Researcher: The target is barrier-to-autointegration factor 1: MSGMSEKFKNFVAESMGDKDATELPGIGSMLAERLTEAGFEKAYHVLGQFLVFGKDEDLFVMWLTESFQASFGQALDCYDCLYRWCDLFL

The starting antibody Fv, numbered sequentially along each chain, is: VH: QITLKESGPTLVKPTQTLTLTCTVSGFSLADHGVNWIRQPPGKALEWLGVILRQSGTFYNAAFMSRLTITKDNSKNQVVLTMNNMDPVDTATYYCARMFYYPDSMRLDYWGQGTLVTVSS VL: DIQMTQSPSSLSASVGDRVTITCKASQDISDAVAWYQQKPGKAPKLLIYDASKLQTGVPDRFSGSGYGTDFTFTISSLQPEDIATYFCQQDLFTPFTFGQGTKLEIK

Here is the predicted structure of the unmutated complex.
Amino acid sequence: MSGMSEKFKNFVAESMGDKDATELPGIGSMLAERLTEAGFEKAYHVLGQFLVFGKDEDLFVMWLTESFQASFGQALDCYDCLYRWCDLFL
Amino acid sequence: QITLKESGPTLVKPTQTLTLTCTVSGFSLADHGVNWIRQPPGKALEWLGVILRQSGTFYNAAFMSRLTITKDNSKNQVVLTMNNMDPVDTATYYCARMFYYPDSMRLDYWGQGTLVTVSS
Amino acid sequence: DIQMTQSPSSLSASVGDRVTITCKASQDISDAVAWYQQKPGKAPKLLIYDASKLQTGVPDRFSGSGYGTDFTFTISSLQPEDIATYFCQQDLFTPFTFGQGTKLEIK
């Protein structure tokens, strides 16, 4: 578990509720702004897209990097968090 | 103890397909991505692509139409396939392990490289 | 694609000299820069990651600094074994891109 950030630990510790997308690892204020403009303001909106992709690493990472200009590391952070959250809660 | 080693043909004719195998030891392909990078003689390194631990692949757009990276975790092998080789593709080809933490990544271990010459 | 422009292209220095190499990114890449050493006929060896962090097993005469677009790599006291080509790399956005390299020679 080395390499887990505090943000990651906090997110996977409980149900998602109505948390903002900024609470996901890898999603800072600028990326969240771009996501909100496209209708993805909440963490559960991002989870929805992750699930629509069938948790596919290629599709999700490409979606964030190409559609929202996320860095490669930001997209991987977010992917790993949602993957782990789903493993724990779904 | 962590090693990567590239193997495959050292001479390829124009238009042929190059297949290189990266054999890894000391870590699991389920835990780390592997990148392919090449270096033409006397020139800068060029990143070709990466295969991630969940087998997701990302390619440099300049090579995307003719490049495929696959892996077999049980064999500790990552395979690069590059179609339609041209003399400008003559280079030393490296595979490198991607070490990844949230907020940090790096290519921490590289294979020794294999020179591939493309000539008629 | 993000261009990494390195200077100088080559450099000649004496043992014990302080050596400085710079790298400029074509856009803001925060601290997502690595520095590599490549000796003739050998694979690159990672020295510095995240602009300033020293890789395990690397001597502390090697250092890096910078944030944003301007990055610096320094050898505080050049040793004979430091003859090599040095280059920077950004790893913030794919494709990851490398500087053209700086060939370091001993006078």
């Amino acid at each position: 578990m080395s390499g887990m950030s505090e943000k990651f630990k906090n997110f996977v510790a409980e149900s998602m509720g109505d948390k903002d997308a900024t609470e996901l690892p890898g999603i800072g204020s600028m990326l969240a702004e771009r996501l909100t403009e496209a209708g993805f303001e909440k963490a559960y909106h991002v989870l929805g897209q992750f699930l629509v992709f069938g948790k596919d690493e290629d599709l999700f990472v490409m979606w964030l990097t190409e559609s929202f200009q996320a860095s490669f590391g930001q997209a991987l952070d977010c992917y790993d968090c949602l993957y782990r959250w789903c493993d724990l809660f779904l | 103890q962590i090693t990567l080693k590239e193997s495959g043909p050292t001479l390829v004719k124009p238009t042929q397909t190059l297949t290189l195998t990266c054999t890894v030891s000391g870590f699991s392909l389920a835990d780390h991505g592997v990148n392919w990078i090449r270096q033409p003689p006397g020139k800068a390194l060029e990143w070709l692509g990466v295969i991630l631990r969940q087998s997701g692949t990302f390619y440099n757009a300049a090579f995307m139409s003719r490049l495929t990276i696959t892996k077999d975790n049980s064999k500790n092998q990552v395979v690069l396939t590059m179609n339609n080789m041209d003399p400008v593709d003559t280079a030393t080809y490296y595979c490198a392990r991607m070490f990844y933490y949230p907020d940090s990544m790096r290519l921490d271990y590289w294979g020794q490289g294999t020179l591939v010459t493309v000539s008629s | 694609d993000i261009q990494m422009t390195q200077s100088p292209s080559s450099l000649s220095a004496s043992v014990g000299d302080r050596v400085t190499i710079t790298c400029k990114a074509s856009q803001d890449i925060s601290d997502a820069v690595a520095w590599y050493q490549q000796k003739p006929g050998k694979a690159p060896k990672l020295l510095i990651y995240d602009a300033s962090k020293l890789q395990t097993g690397v001597p502390d005469r090697f250092s890096g600094s910078g944030y944003g677009t301007d990055f610096t790599f320094t050898i505080s006291s050049l040793q004979p074994e430091d003859i090599a080509t040095y280059f920077c790399q950004q790893d913030l956005f794919t494709p990851f891109t490398f500087g053209q390299g700086t060939k370091l020679e001993i006078k």

Modeller: Every structure, and every gain, loss or tie in binding, is computed rather than measured.

Researcher: Heavy-chain R53 forms a salt bridge with target D80, heavy-chain G56's backbone hydrogen-bonds to target E57, and light-chain T94 touches target F72. Are R53H, G56K and T94I likely to harm binding?

Modeller: Yes, likely very harmful. No reliable complex emerges, so the cause is unresolved. The start remains the incumbent, our best design so far.

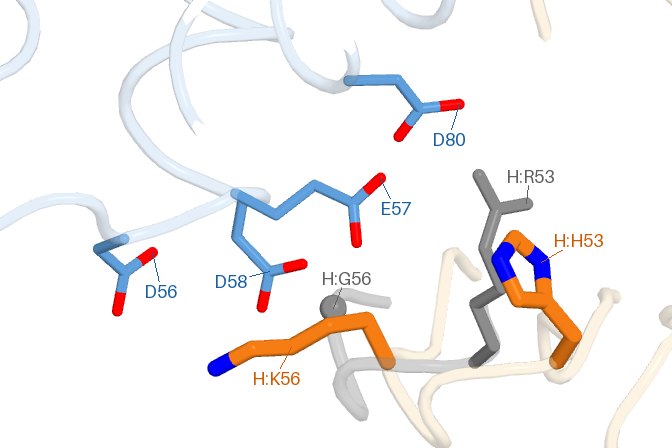
Heavy-chain G56K and R53H appear near target E57 and D80, with old side chains gray, new ones orange and target residues blue. Each close-up shows one of several predicted models, with close polar atoms joined by dashes; the text goes by what most predictions agree on, which may be fewer bonds.

Researcher: Heavy-chain F58 rests against target D58, V61, M62 and F72. Does F58M with heavy-chain G56K bring stronger binding?

Modeller: No, predicted binding weakens greatly, with no dependable placement. Both variants share G56K, so this loop may need glycine's compactness or flexibility.

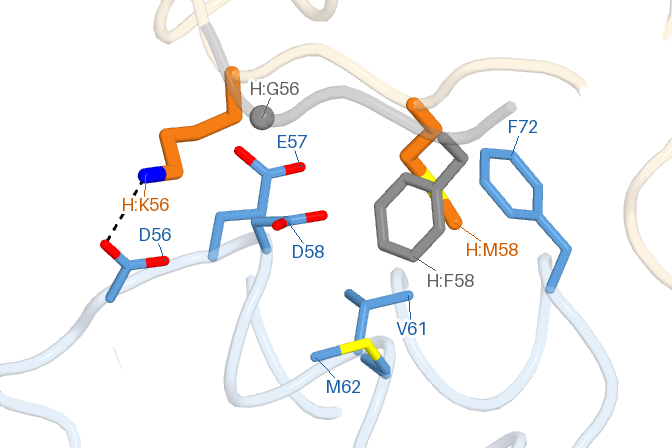
Heavy-chain F58M and G56K are shown with target E57, V61, M62 and F72.

Researcher: Heavy-chain M98 and light-chain T94 both touch target F72. M98D with T94W: gain, loss or wash?

Modeller: A large predicted loss, with uncertain docking. Charge or extra bulk may fit poorly beside that nonpolar ring.

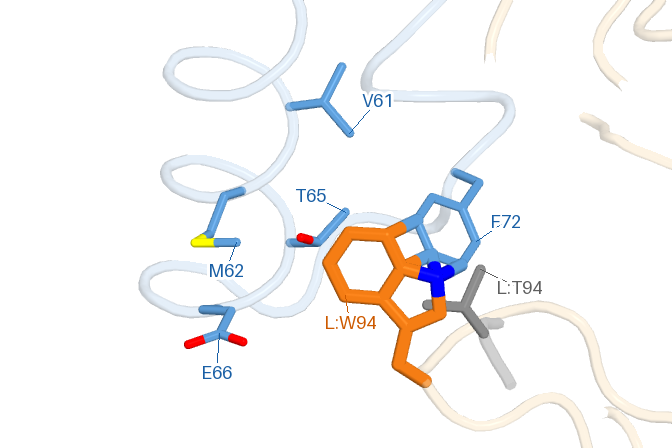
Light-chain T94W appears with target M62, T65 and F72.

Researcher: Heavy-chain L52 contacts target E57 and F72, while heavy-chain S55 grazes that glutamate. Are heavy-chain L52N, R53E and S55A likely harmful?

Modeller: Yes, likely harmful. Asparagine loses target F72, the salt bridge disappears, and heavy-chain Q54 releases target E57. Reversing the charge near target D80 plausibly contributes.

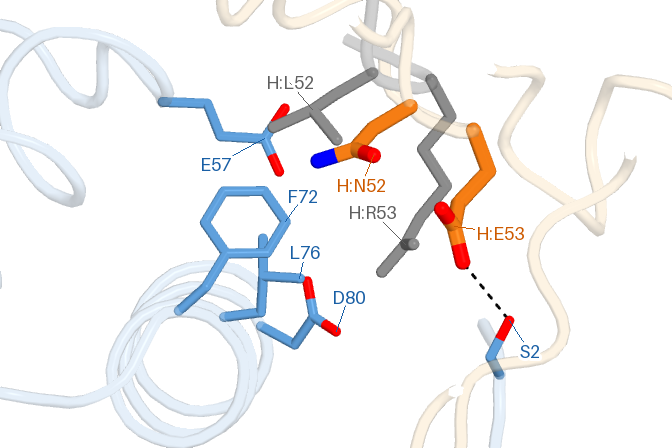
Heavy-chain L52N and R53E appear with target E57, F72 and D80.

Researcher: Heavy-chain T57's backbone hydrogen-bonds to target D58. Do heavy-chain T57D and F58W strengthen binding?

Modeller: No, modelled binding weakens, and placement is unreliable. Aspartate may repel the acidic surface, or tryptophan may crowd it.

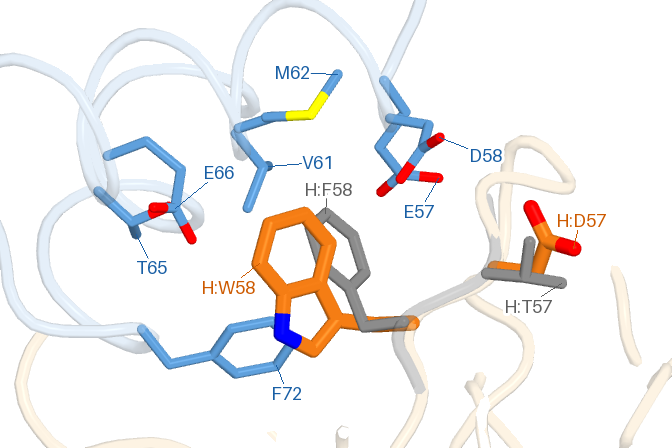
Heavy-chain T57D and F58W are shown with target D58, V61 and M62.

Researcher: Heavy-chain L52I and G56F replace two residues contacting target E57. Gain, loss or wash?

Modeller: A large computed loss, without a convincing complex. Replacing glycine is again suspect, although isoleucine's branching could matter too.

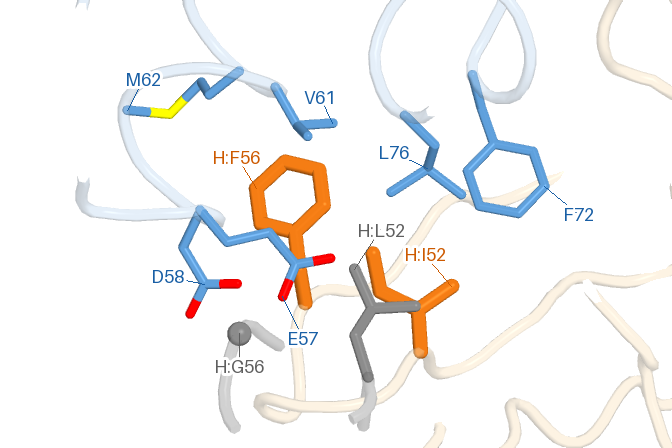
Heavy-chain L52I and G56F appear with target E57, F72 and L76.

Researcher: Is heavy-chain F58G alone, removing the ring against target V61, M62 and F72, likely harmful?

Modeller: Yes, likely severely so. Docking becomes uncertain, suggesting that the ring anchors the binder on this hydrophobic patch.

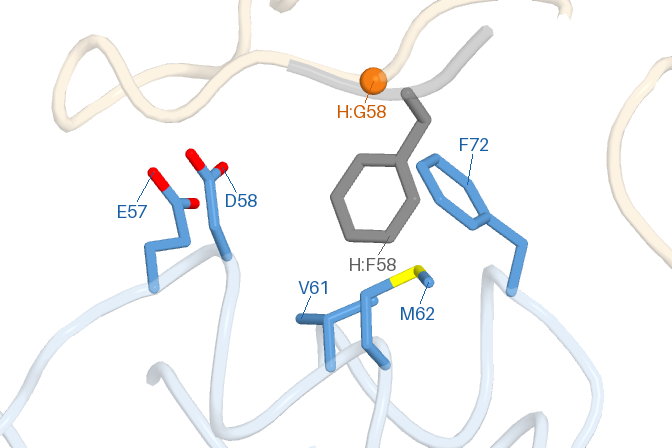
Heavy-chain F58G appears with target V61, M62 and F72.

Researcher: Heavy-chain Y100 touches target L76 and hydrogen-bonds to target D77; light-chain F93 contacts target A70 and S71. Do Y100G, F93Y and heavy-chain L52E strengthen binding?

Modeller: No, predicted binding weakens. The antibody sits differently, its new glutamate pairing with target R34 and its new tyrosine bonding to target K7. These contacts apparently cannot replace the original fit.

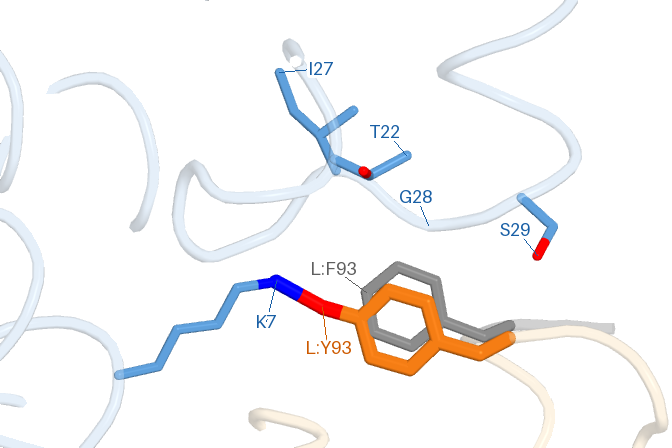
Light-chain F93Y appears near target K7 and G28, with the old binder overlaid on the new pose.

Researcher: Heavy-chain M105 leans on target F72. Quick check on M105V: gain, loss or wash?

Modeller: A large predicted gain, making this the incumbent. Valine only brushes target G73 and L76, but heavy-chain L52, R53 and Q54 add contacts with target L76, D80 and Y83, respectively. Heavy-chain Y100 loses its hydrogen bonds to target D77. The shorter side chain may let neighbouring loops settle better.

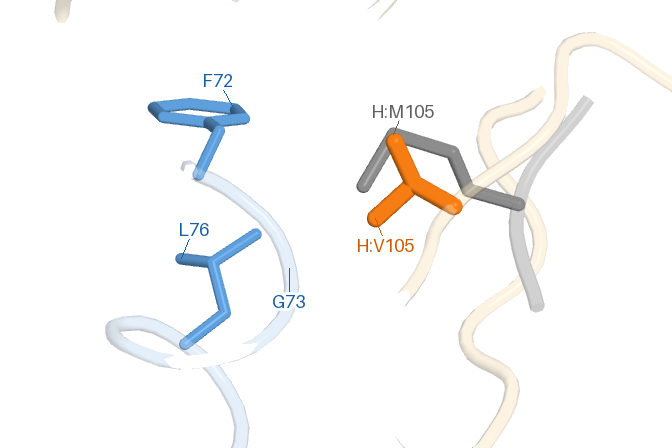
Heavy-chain M105V is shown with target F72, G73 and L76.

Researcher: Heavy-chain D103 now touches target Q74 and bonds through its backbone to target S71 and D77, despite the latter's matching charge. Are heavy-chain G56D, T57P and D103Y likely harmful?

Modeller: Yes, likely very harmful, leaving no trustworthy arrangement. Losing glycine and adding proline could distort the loop beside target E57, obscuring tyrosine's effect.

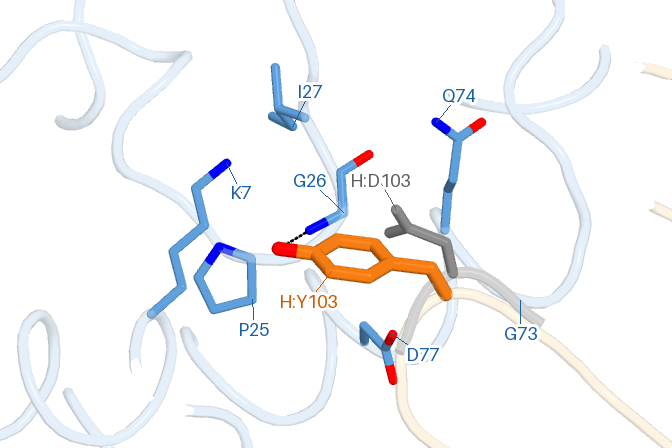
Heavy-chain D103Y appears with target Q74 and D77.

Researcher: Heavy-chain L52 contacts target E57, F72 and L76; heavy-chain Q54 contacts target E57, Y79 and Y83; heavy-chain T57 skims target D58. Do L52R, Q54L and T57K beat the incumbent?

Modeller: No, computed binding weakens. Arginine forms salt bridges with target E57 and D80, but the new leucine keeps only packing against target Y83. Losing glutamine's hydrogen bonds may outweigh the added charge pairing.

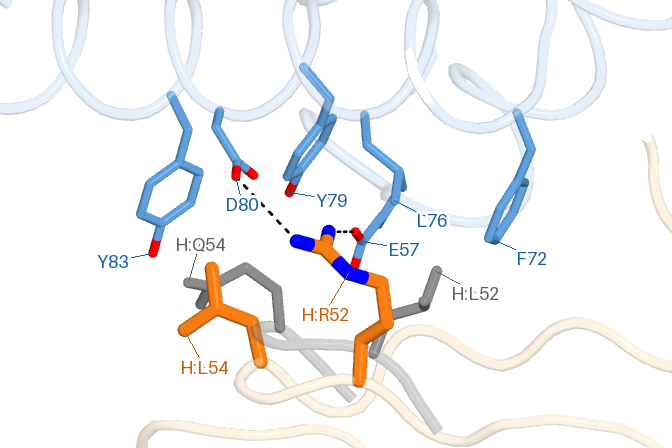
Heavy-chain L52R and Q54L appear with target E57, D80 and Y83.

Researcher: Heavy-chain R97 has no steady target contact, and light-chain T94 touches target F72. R97Q with T94V: gain, loss or wash?

Modeller: A predicted gain, and both carry forward. Glutamine also lacks steady contact, while valine still meets target F72. Replacing a hydroxyl with a methyl may suit that ring, but neither substitution is isolated.

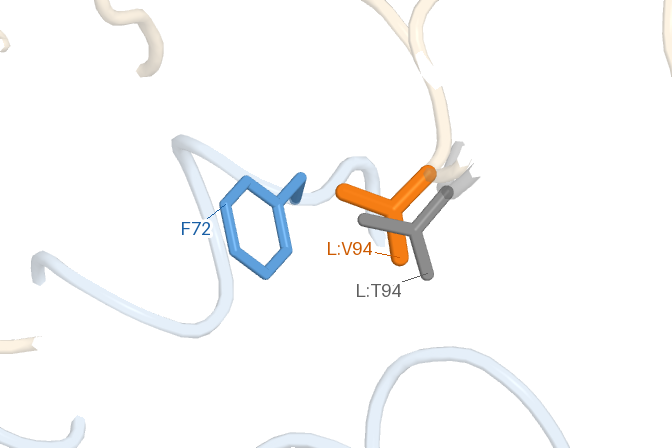
Light-chain T94V is shown with target F72.

Researcher: Heavy-chain L52 and Y100 both touch target L76, and heavy-chain D103 sits near target D77. Are L52H, Y100F and D103S likely harmful?

Modeller: Yes, likely very harmful, although serine removes the like-charge pairing and hydrogen-bonds to target D77. Histidine bonds to target E57 but loses target F72. It may be too polar here, though the cause is unresolved.

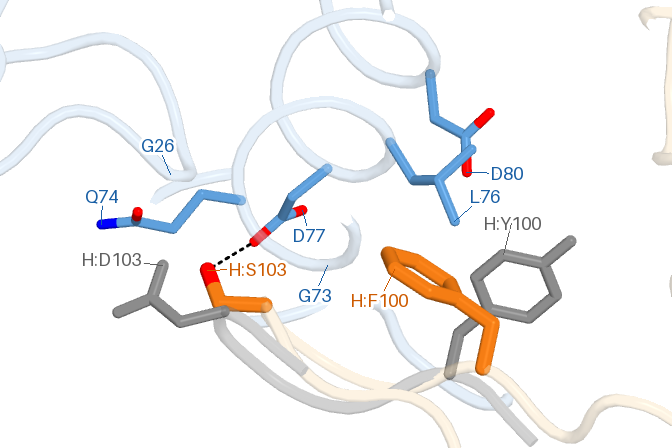
Heavy-chain D103S and Y100F appear with target Q74, L76 and D77.

Researcher: Heavy-chain R53 still pairs with target D80, and heavy-chain Q54 hydrogen-bonds to target Y83. Do heavy-chain R53V, Q54F and Q97R bring stronger binding?

Modeller: No, binding is expected to weaken. Phenylalanine lies against target Y79, D80 and Y83, but that packing seemingly cannot replace the lost salt bridge and hydrogen bond.

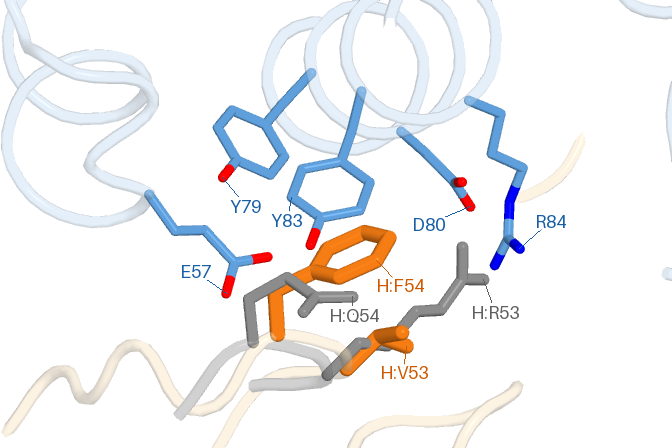
Heavy-chain Q54F and R53V appear with target Y79, D80 and Y83.

Researcher: And heavy-chain R53T alone, replacing target D80's partner: gain, loss or wash?

Modeller: A predicted loss. Threonine hydrogen-bonds to target E57 instead, suggesting that arginine's reach and positive charge matter.

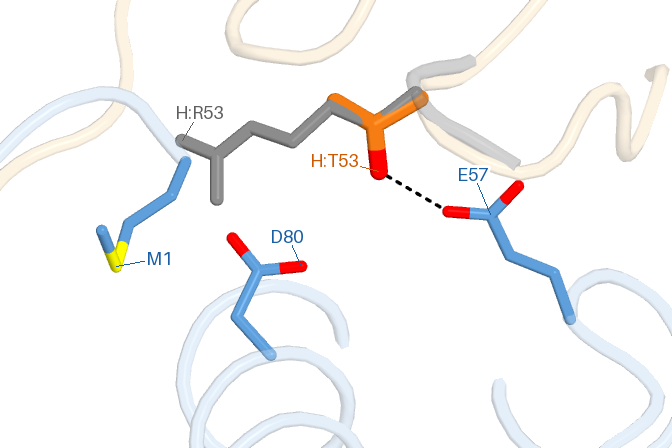
Heavy-chain R53T is shown with target E57 and D80.

Researcher: Heavy-chain M98 contacts target F72, while heavy-chain P102 grazes target G3, S5 and D77. Are heavy-chain Q97R, M98L and P102D likely harmful?

Modeller: No, likely beneficial, and this becomes the incumbent. Aspartate rests against target S5 and bonds through its backbone to target D77, while leucine makes only glancing contacts. Heavy-chain Y100 gains a hydrogen bond to target D80. The loop may sit better, but no single substitution can take credit.

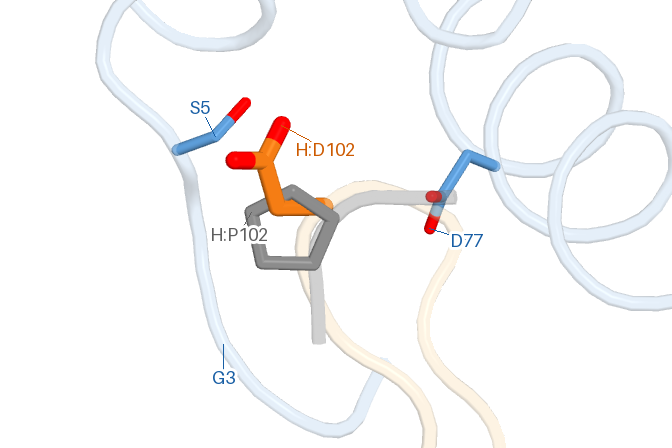
Heavy-chain P102D appears with target G3, S5 and D77.

Researcher: Heavy-chain L52 now touches target E57 and L76, and light-chain F96 meets target F72. Do L52G and F96I strengthen binding?

Modeller: No, predicted binding falls sharply, with no reliable docking. Shrinking both probably removes too much nonpolar packing.

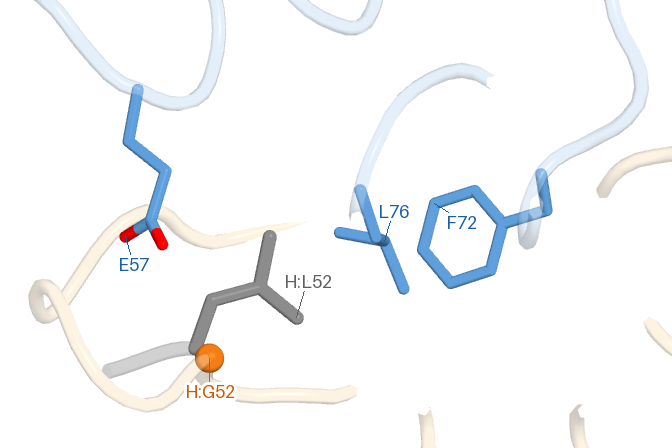
Heavy-chain L52G appears near target E57, F72 and L76, with the variant overlaid on the earlier design's pose.

Researcher: Light-chain F93 now contacts target Q69 and S71. F93L: gain, loss or wash?

Modeller: A predicted wash, so the incumbent stays. Leucine meets target T65 instead, perhaps trading comparable contacts.

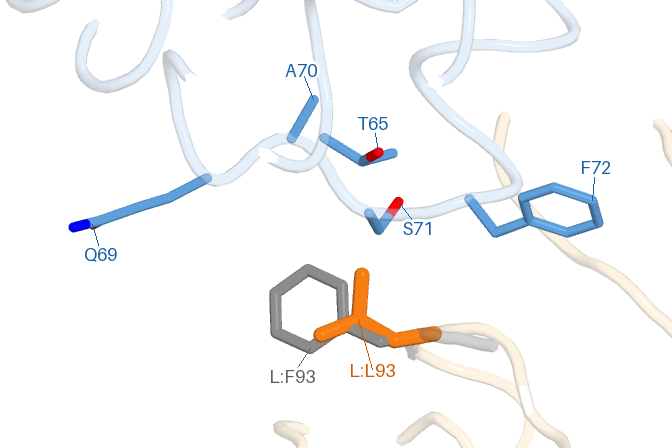
Light-chain F93L is shown with target T65, Q69 and S71.

Researcher: Which design is best overall?

Modeller: The one carrying heavy-chain M98L, P102D and M105V with light-chain T94V, predicted to bind far better than the start: VH: QITLKESGPTLVKPTQTLTLTCTVSGFSLADHGVNWIRQPPGKALEWLGVILRQSGTFYNAAFMSRLTITKDNSKNQVVLTMNNMDPVDTATYYCARLFYYDDSVRLDYWGQGTLVTVSS VL: DIQMTQSPSSLSASVGDRVTITCKASQDISDAVAWYQQKPGKAPKLLIYDASKLQTGVPDRFSGSGYGTDFTFTISSLQPEDIATYFCQQDLFVPFTFGQGTKLEIK

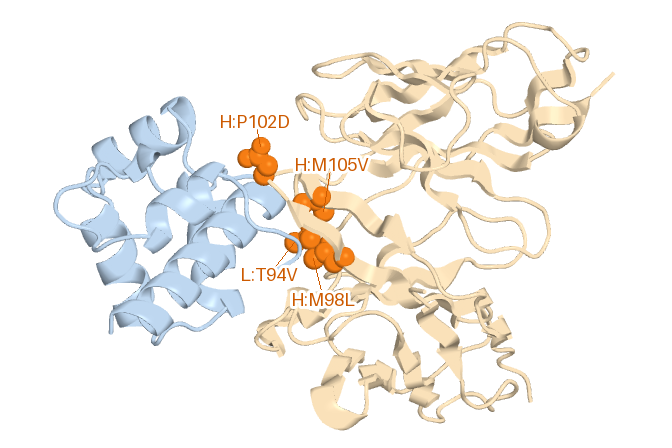
The final complex shows the target in pale blue and the binder in pale orange, with side chains that differ from the start as orange spheres.

Researcher: What does this target want from a binder?

Modeller: The predictions favor nonpolar side chains around target F72: heavy-chain F58, which also covers target V61 and M62, and light-chain V94 and F96. Light-chain L92 adds a backbone hydrogen bond there, and heavy-chain L52 covers target L76.

The acidic surface nearby favors precisely placed polar partners. Heavy-chain R53 pairs with target D80, heavy-chain Y100 hydrogen-bonds to it, and the backbone of heavy-chain residues 53 to 56 holds target E57. Heavy-chain Q54 adds a hydrogen bond to target Y83.

The predictions also favor compact valine over methionine at heavy-chain 105. They argue against removing the heavy-chain F58 ring or R53 charge and, from combined substitutions only, against replacing heavy-chain G56 or L52. Extra salt bridges or hydrogen bonds do not ensure better predicted binding when existing contacts are lost.